User: The target is a winged helix-turn-helix transcriptional regulator from Cohaesibacter.

Target sequence: MSNVDKVMSALSKRVRRDVMRLLADGGEHRLFELMDKLDIPQSNMSRHLKKLKLAGLVQDERDGQSVRFRISSALGKKEVTFLKAVLALSENHSGGKE

Starting binder sequence: MDESVRELLELLLRYAERSGGGEAIRKAIELLIDVLAERFPEARILQRQIREDEDGSPEDQFELLERFFSKHPELQRRFARALREALRVLEE

The two are predicted to dock like this:
């Protein structure tokens, strides 16, 4: 499976796009922080993060007793720009509704 | 001024002819429509039409996209921007 196919598959679910939206500010987030913000059980969140990691969109860093998640530093400029454009498609700017 | 969706779709067709990347382009279009349909209910009809037209020609799919976006110019700009970035990723 090509890397592009993995990225497209990973972004096909809204919850994974929401995770990427939370990470888009360049911050690092712990598992429970992501769970709390998106109201998603731990097992579901871990599965989504694994898919995002396998697609190269997310990386984790172990800091002693905790693990933090962020947008992967291995992503190139083109991939980051594409990701942001995908996330912006569904964002509400002015008026939002038709 | 944003590029029209027609112009971008024509560029994507030429890319597919050069590189054999037509399936990746189809997946990108489906992703972008799925995302759009999450926020904008009117795009759900387009989403269904694109998914059900698996054997349709690329020109048939482009016509569906063009008709939809002619009625929704704000959505057209969002889609065109995302489509352009998809092309950049596919071209490596």
């Amino acid at each position: 499976m090509s890397n592009v196919d993995k990225v497209m598959s990973a972004l096909s679910k809204r919850v994974r796009r929401d995770v990427m939206r939370l990470l888009a500010d360049g911050g690092e987030h712990r598992l429970f922080e992501l769970m709390d913000k998106l109201d998603i059980p731990q097992s579901n969140m871990s599965r989504h993060l694994k898919k995002l990691k396998l697609a190269g969109l997310v990386q984790d860093e172990r800091d002693g007793q905790s693990v933090r998640f962020r947008i992967s530093s291995a992503l190139g400029k083109k991939e980051v720009t594409f990701l942001k454009a995908v996330l912006a498609l569904s964002e509400n700017h002015s008026g939002g509704k038709e | 001024m944003d590029e029209s969706v027609r112009e971008l779709l024509e560029l994507l067709l030429r890319y597919a002819e050069r590189s054999g990347g037509g399936e990746a382009i189809r997946k990108a279009i489906e992703l972008l429509i799925d995302v759009l349909a999450e926020r904008f209910p009117e795009a759900r009809i387009l989403q269904r039409q694109i998914r059900e037209d698996e054997d349709g020609s690329p020109e048939d799919q482009f016509e569906l996209l063009e008709r939809f976006f002619s009625k929704h110019p704000e959505l057209q700009r969002r889609f065109a921007r995302a489509l352009r970035e998809a092309l950049r990723v596919l071209e490596e």

All structures and binding outcomes here are computed predictions, not measurements. What does Gly21Ala/Glu85Thr do to the binder in the first round?

Model: The modelled interface deteriorates sharply, and no reliable binding arrangement emerges. Binder Glu85, in helix 5, lies against target Thr81, Phe82 and Ala85, while binder Gly21 is a loop residue without steady target contact. Threonine branches close to the backbone and may strain the helix, or the loop may need glycine's flexibility. The starting design remains the parent sequence.

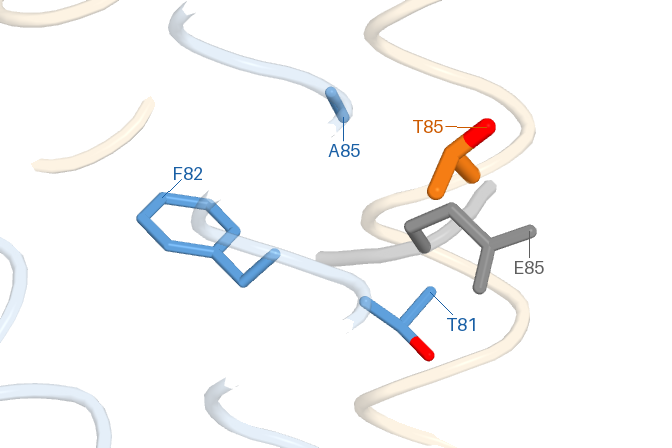
Glu85Thr beside target Thr81, Phe82 and Ala85, with the old side chain gray, the new one orange and target residues blue. Here and below, any dashes link polar atoms that lie close in one sampled model; the text counts only contacts that most of the models share.

User: What about Glu42Asp?

Model: The modelled interface deteriorates severely, leaving the binder's placement uncertain. Binder Glu42, in helix 3, has no steady target contact, so contacts don't explain this. Aspartate keeps the charge but is shorter and generally less comfortable within a helix, which might disturb the fold.

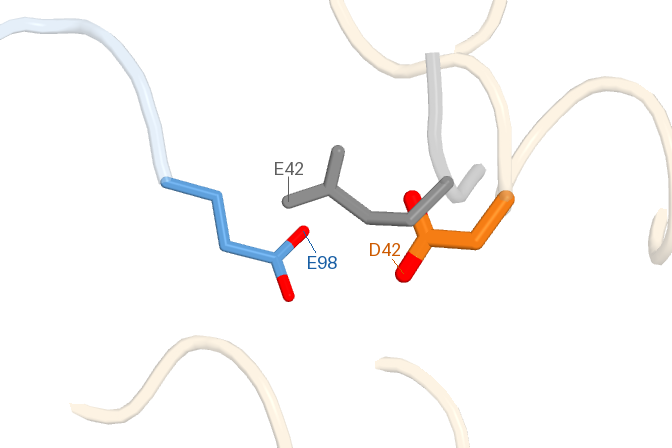
Glu42Asp laid onto the parent's pose, with target Glu98.

User: How does Arg88Lys/Val89Met fare?

Model: The modelled interface improves, and this becomes the parent sequence. Both swaps are in helix 5. Binder Met89 keeps valine's contacts with target Val4, Lys78 and Phe82 and also reaches Glu79, so a long, flexible, nonpolar side chain plausibly fits this patch better. Binder Lys88 only grazes target Lys78, where Arg88 had a backbone hydrogen bond, but binder Glu92 gains a salt bridge to that lysine. Some contacts with target Ala85 and Leu89 are lost, and neither swap can take the credit alone.

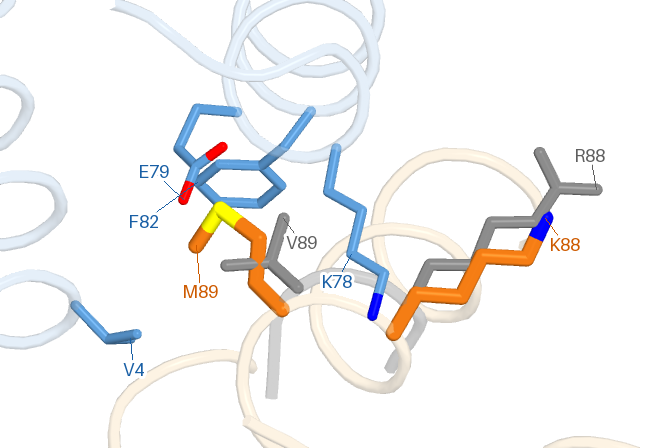
Val89Met and Arg88Lys with target Val4, Lys78, Glu79 and Phe82.

User: And Lys27Met/Ala82Val?

Model: Here the modelled interface deteriorates, so the parent sequence stays. In helix 5, binder Val82 extends alanine's contact with target Ala85 to Phe82 and Val86. In helix 2, binder Lys27 brushes target Asp5 and Met8, whereas Met27 makes no steady contact. Binder Leu31 also loses target Phe82, and binder Val35 loses target Ser90. Removing a positive charge near an aspartate could be the cost, but the pair doesn't separate the effects.

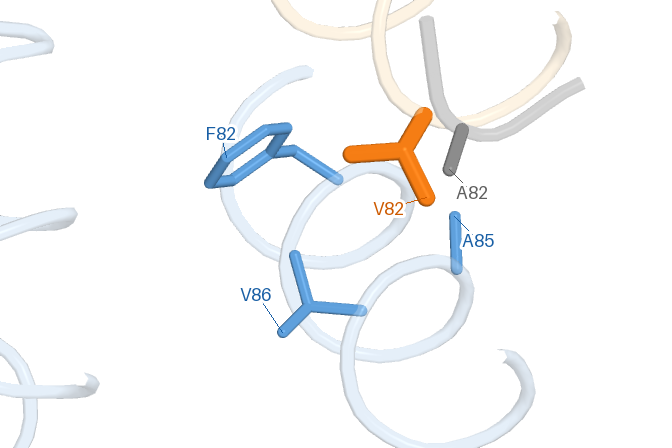
Ala82Val with target Phe82, Ala85 and Val86.

User: What happens with Val35Ile/Glu85Ala?

Model: The modelled interface improves, and both swaps join the parent sequence. Binder Ile35, in helix 2, still rests on target Arg17 and Leu89 but gives up Ser90. Binder Ala85 touches target Thr81 and Phe82, as glutamate did. Since contacts are lost overall, the gain may lie in their quality: isoleucine offers more nonpolar surface, while alanine favors a helix and takes a charge away from an aromatic ring.

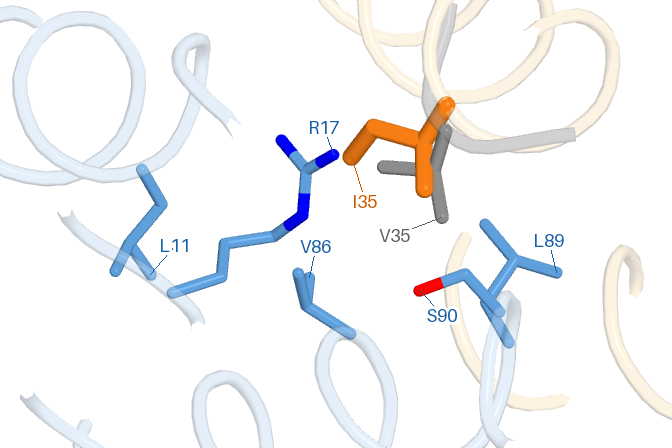
Val35Ile among target Leu11, Arg17, Val86, Leu89 and Ser90.

User: What does Leu32Phe do?

Model: The modelled interface deteriorates markedly. Binder residue 32, in helix 2, contacts target Leu89 with either side chain, but the binder now sits in a different orientation. The rigid, bulkier ring probably cannot fit where leucine does.

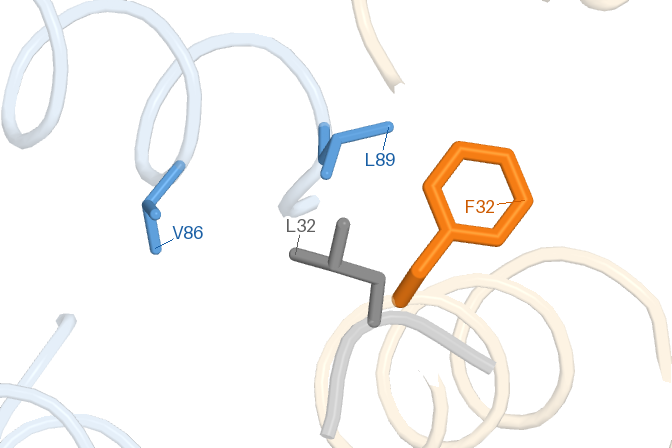
Leu32Phe with target Val86 and Leu89.

User: How about Arg78Ala/Glu92Ser?

Model: The modelled interface is essentially unchanged, and the parent sequence stays. Binder Ala78, in helix 5, keeps arginine's contact with target Leu89 but loses its hydrogen bond to the backbone of target Glu91. At the binder's tail, Ser92 settles against target Lys78, which Glu92 by now only skims. Binder Arg39 and Phe79 pick up target Glu91 and Leu89, respectively. The hydrogen bond seems dispensable, or these gains offset it.

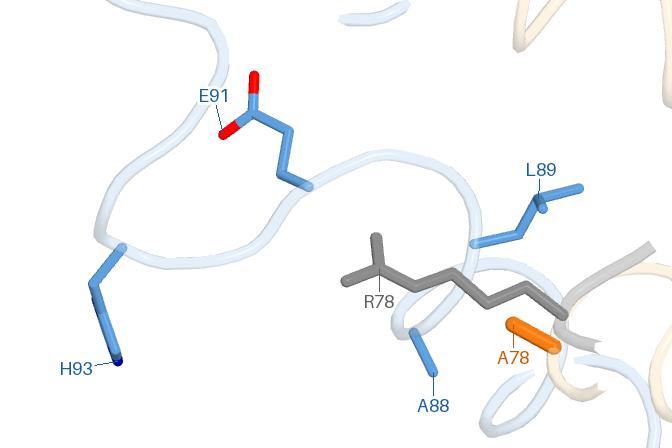
Arg78Ala with target Ala88, Leu89, Glu91 and His93.

User: What comes of Met89Gln/Glu91Arg?

Model: A steep deterioration of the modelled interface, with no dependable docking. Binder Met89 lies among target Val4, Lys78, Glu79 and Phe82, while binder Glu91, in the tail, has no steady contact. Glutamine is about as long as methionine, but its polar amide likely suits the valine and phenylalanine poorly. The charge reversal at 91 may also contribute.

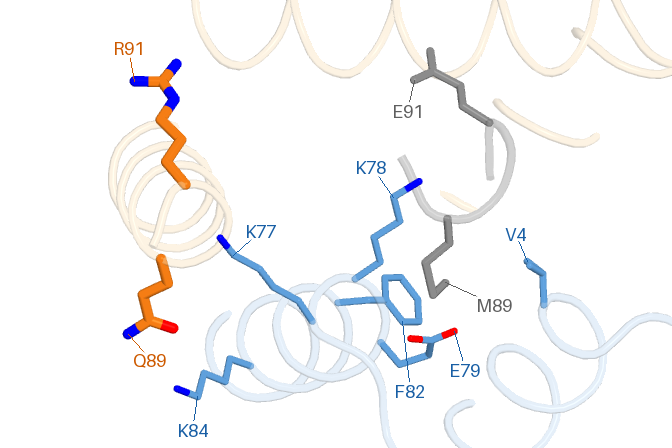
Met89Gln and Glu91Arg laid onto the parent's pose, with target residues including Val4, Lys78, Glu79 and Phe82.

User: And Ala24Ser?

Model: The modelled interface holds about level. Binder residue 24, in helix 2, has no steady target contact as alanine or serine, so the added hydroxyl apparently matters little here. The parent sequence keeps alanine.

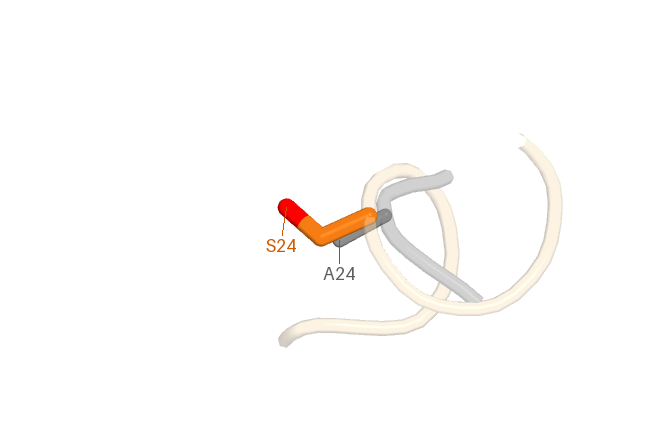
Ala24Ser, with no target residue close enough to be drawn.

User: What is predicted for Leu36Trp/Met89Gln?

Model: The modelled interface deteriorates badly, and the binder finds no convincing placement. Binder Leu36, in helix 2, leans on target Leu89, where tryptophan may be too large. Glutamine again replaces the methionine against target Val4 and Phe82. Its presence in both collapsed pairs casts suspicion on it and leaves tryptophan's own effect unknown.

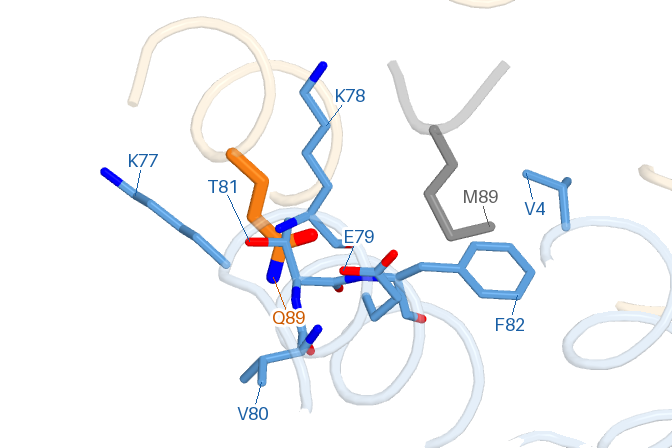
Met89Gln laid onto the parent's pose, with target residues including Val4, Lys78, Glu79 and Phe82.

User: How does Leu32Ile/Ala85Pro turn out?

Model: The modelled interface deteriorates greatly, and the predicted complex is unreliable. In the parent sequence, binder Leu32 meets target Leu89, and binder Ala85 meets target Thr81 and Phe82. Proline lacks the backbone hydrogen a helix needs and could kink helix 5 at this contact. Isoleucine moves leucine's branch nearer the backbone, which may also spoil the fit.

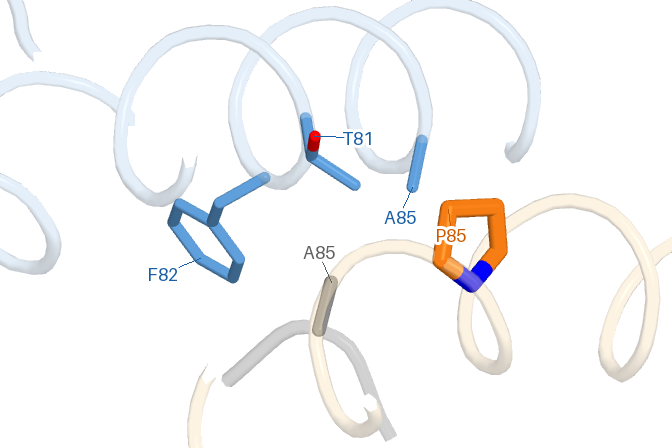
Ala85Pro laid onto the parent's pose, with target Thr81, Phe82 and Ala85.

User: What about Ile35Gln/Arg78Phe?

Model: With this pair the modelled interface deteriorates sharply, and no trustworthy pose remains. Binder Ile35 and Arg78 both touch target Leu89, with Ile35 also against target Arg17. Glutamine brings a polar group to a nonpolar contact, and phenylalanine may crowd it. Losing arginine's hydrogen bond seems a less likely cause, since the pair containing Ala78 tolerates that.

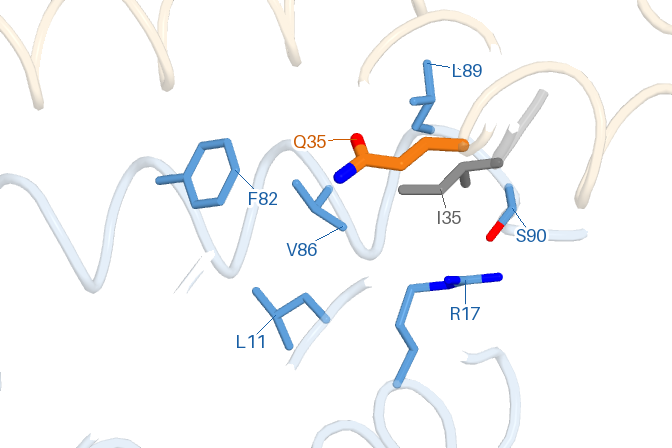
Ile35Gln laid onto the parent's pose, with target residues including Leu11, Arg17, Val86 and Leu89.

User: And Phe79Tyr?

Model: The modelled interface deteriorates drastically, with the binder's position left in doubt. Binder Phe79, in helix 5, makes only glancing contact with target Leu89, which hardly explains so large an effect. The ring may help form the binder's own core, where a hydroxyl would be costly to bury.

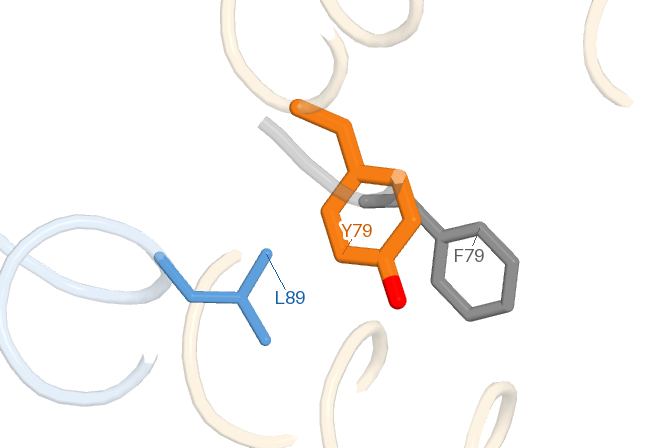
Phe79Tyr laid onto the parent's pose, with target Leu89.

User: What does Leu32Ile/Arg77Gln give?

Model: A large deterioration in the modelled interface. Binder Ile32 still reaches target Leu89, and binder residue 77, in helix 5, has no steady contact before or after, yet the binder shifts. Its Leu31 trades target Met8 for Leu11, its Leu36 leaves target Leu89, and its Arg39 leaves target Ser90. New contacts from binder Tyr15 and Lys27 don't compensate. Together with the phenylalanine result, this suggests position 32 needs leucine's shape, though isoleucine has not been tried alone.

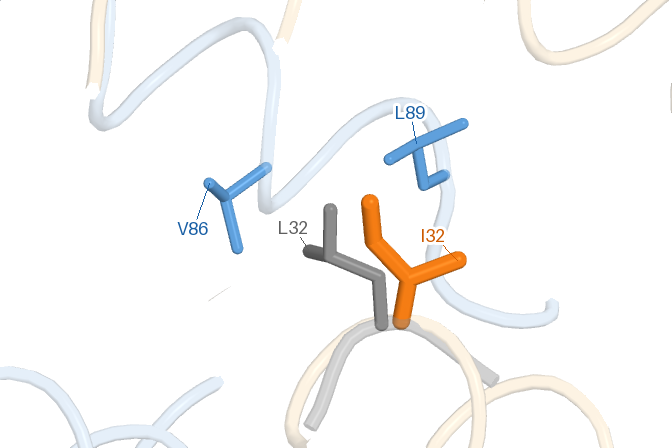
Leu32Ile with target Val86 and Leu89.

User: What happens with Ala82Val by itself?

Model: The modelled interface improves, and the swap enters the parent sequence. Binder Ala82 touches only target Ala85, whereas valine also reaches Phe82, Val86 and Leu89, apparently filling spare room along that nonpolar helix face. Binder Arg81 gains contact with target Ala85 too. The earlier setback with this swap may therefore stem from Lys27Met, although the parent sequence has since changed.

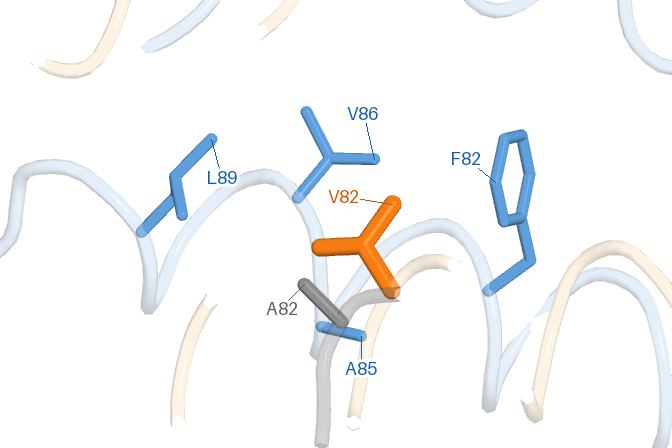
Ala82Val with target Phe82, Ala85, Val86 and Leu89.

User: How does Ala24Ser/Lys27Met fare?

Model: The modelled interface deteriorates strongly, so the parent sequence stands. Neither binder position has steady target contact beforehand. Now binder Ser24 hydrogen bonds to target Asp5, and binder Met27 lies against target Asp5 and Ser9, so added contacts are no guarantee of a gain. Serine alone was neutral in an earlier parent, which points toward methionine, perhaps because lysine better suits this polar, acidic edge.

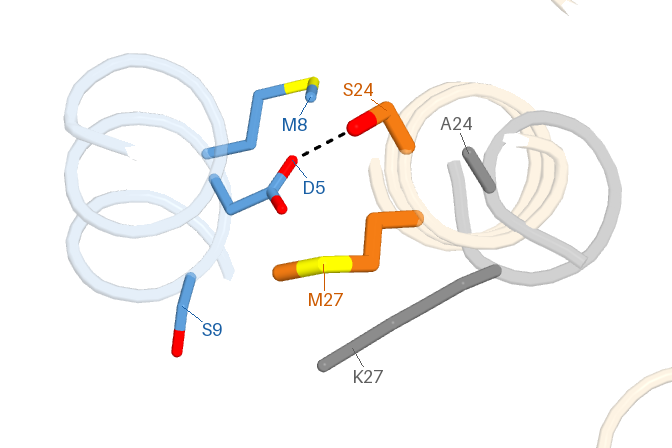
Lys27Met and Ala24Ser with target Asp5, Met8 and Ser9.

User: And Ala43Val?

Model: The modelled interface deteriorates, and alanine stays. Binder residue 43, in helix 3, has no steady target contact in either form, so the contacts offer no explanation. Valine's bulk or weaker helix preference might unsettle the binder itself.

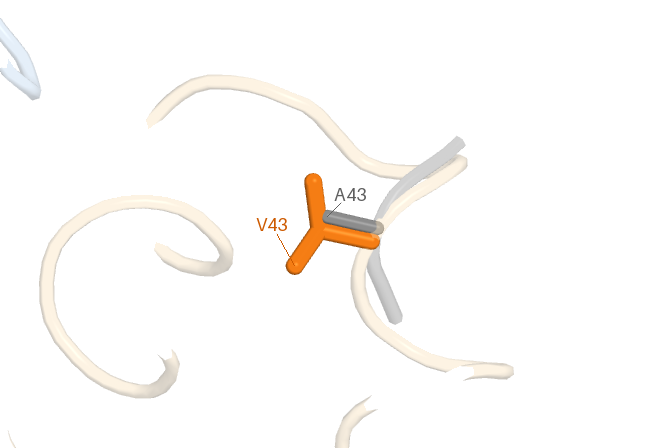
Ala43Val, with no target residue close enough to be drawn.

User: Which design is best overall?

Model: The one carrying Val35Ile/Ala82Val/Glu85Ala/Arg88Lys/Val89Met. Its modelled interface is confidently predicted and greatly improved over the start.

Final binder sequence: MDESVRELLELLLRYAERSGGGEAIRKAIELLIDILAERFPEARILQRQIREDEDGSPEDQFELLERFFSKHPELQRRFARVLRAALKMLEE

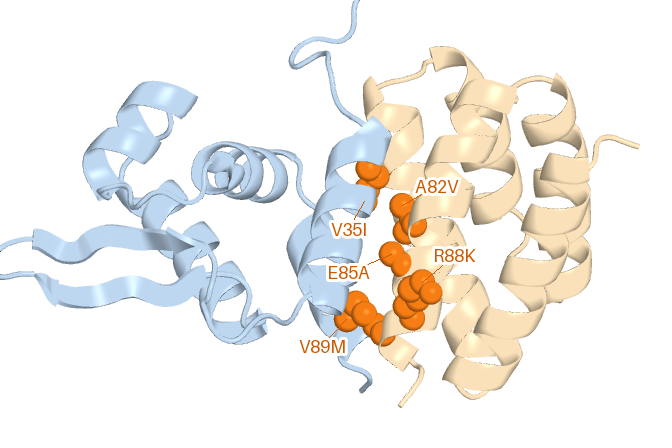
The whole final complex, with the target pale blue, the binder pale orange and side chains that differ from the start as orange spheres.

User: What does this target want from a binder?

Model: The predictions favor a closely fitted, mostly nonpolar face built from binder helices 2 and 5. In helix 2, Ala28, Leu31 and Leu32 cover target Met8, while Leu32, Ile35 and Leu36 gather around target Leu89. Medium aliphatic side chains suit this area, particularly leucine at 32. At the rim, binder Glu38 forms a salt bridge with target Arg17.

In helix 5, the predictions favor valine at 82 against target Phe82, Ala85, Val86 and Leu89, which is the only gain traced to a single swap. Small alanines at binder 85 and 86 lie against target Phe82, and binder Met89 spans that ring and Val4, where binder Tyr15 and Leu90 also rest. Binder Arg78 and Lys88 make backbone hydrogen bonds, though Arg78 appears replaceable by alanine.

The predictions argue against an aromatic ring at binder 32 and, less certainly because these come in pairs, against isoleucine at 32, glutamine at 35 or 89, bulky rings at 36 or 78, threonine or proline at 85, and methionine at 27. They also favor keeping binder Glu42, Ala43 and Phe79, where even modest swaps weaken the modelled interface despite little or no contact with the target.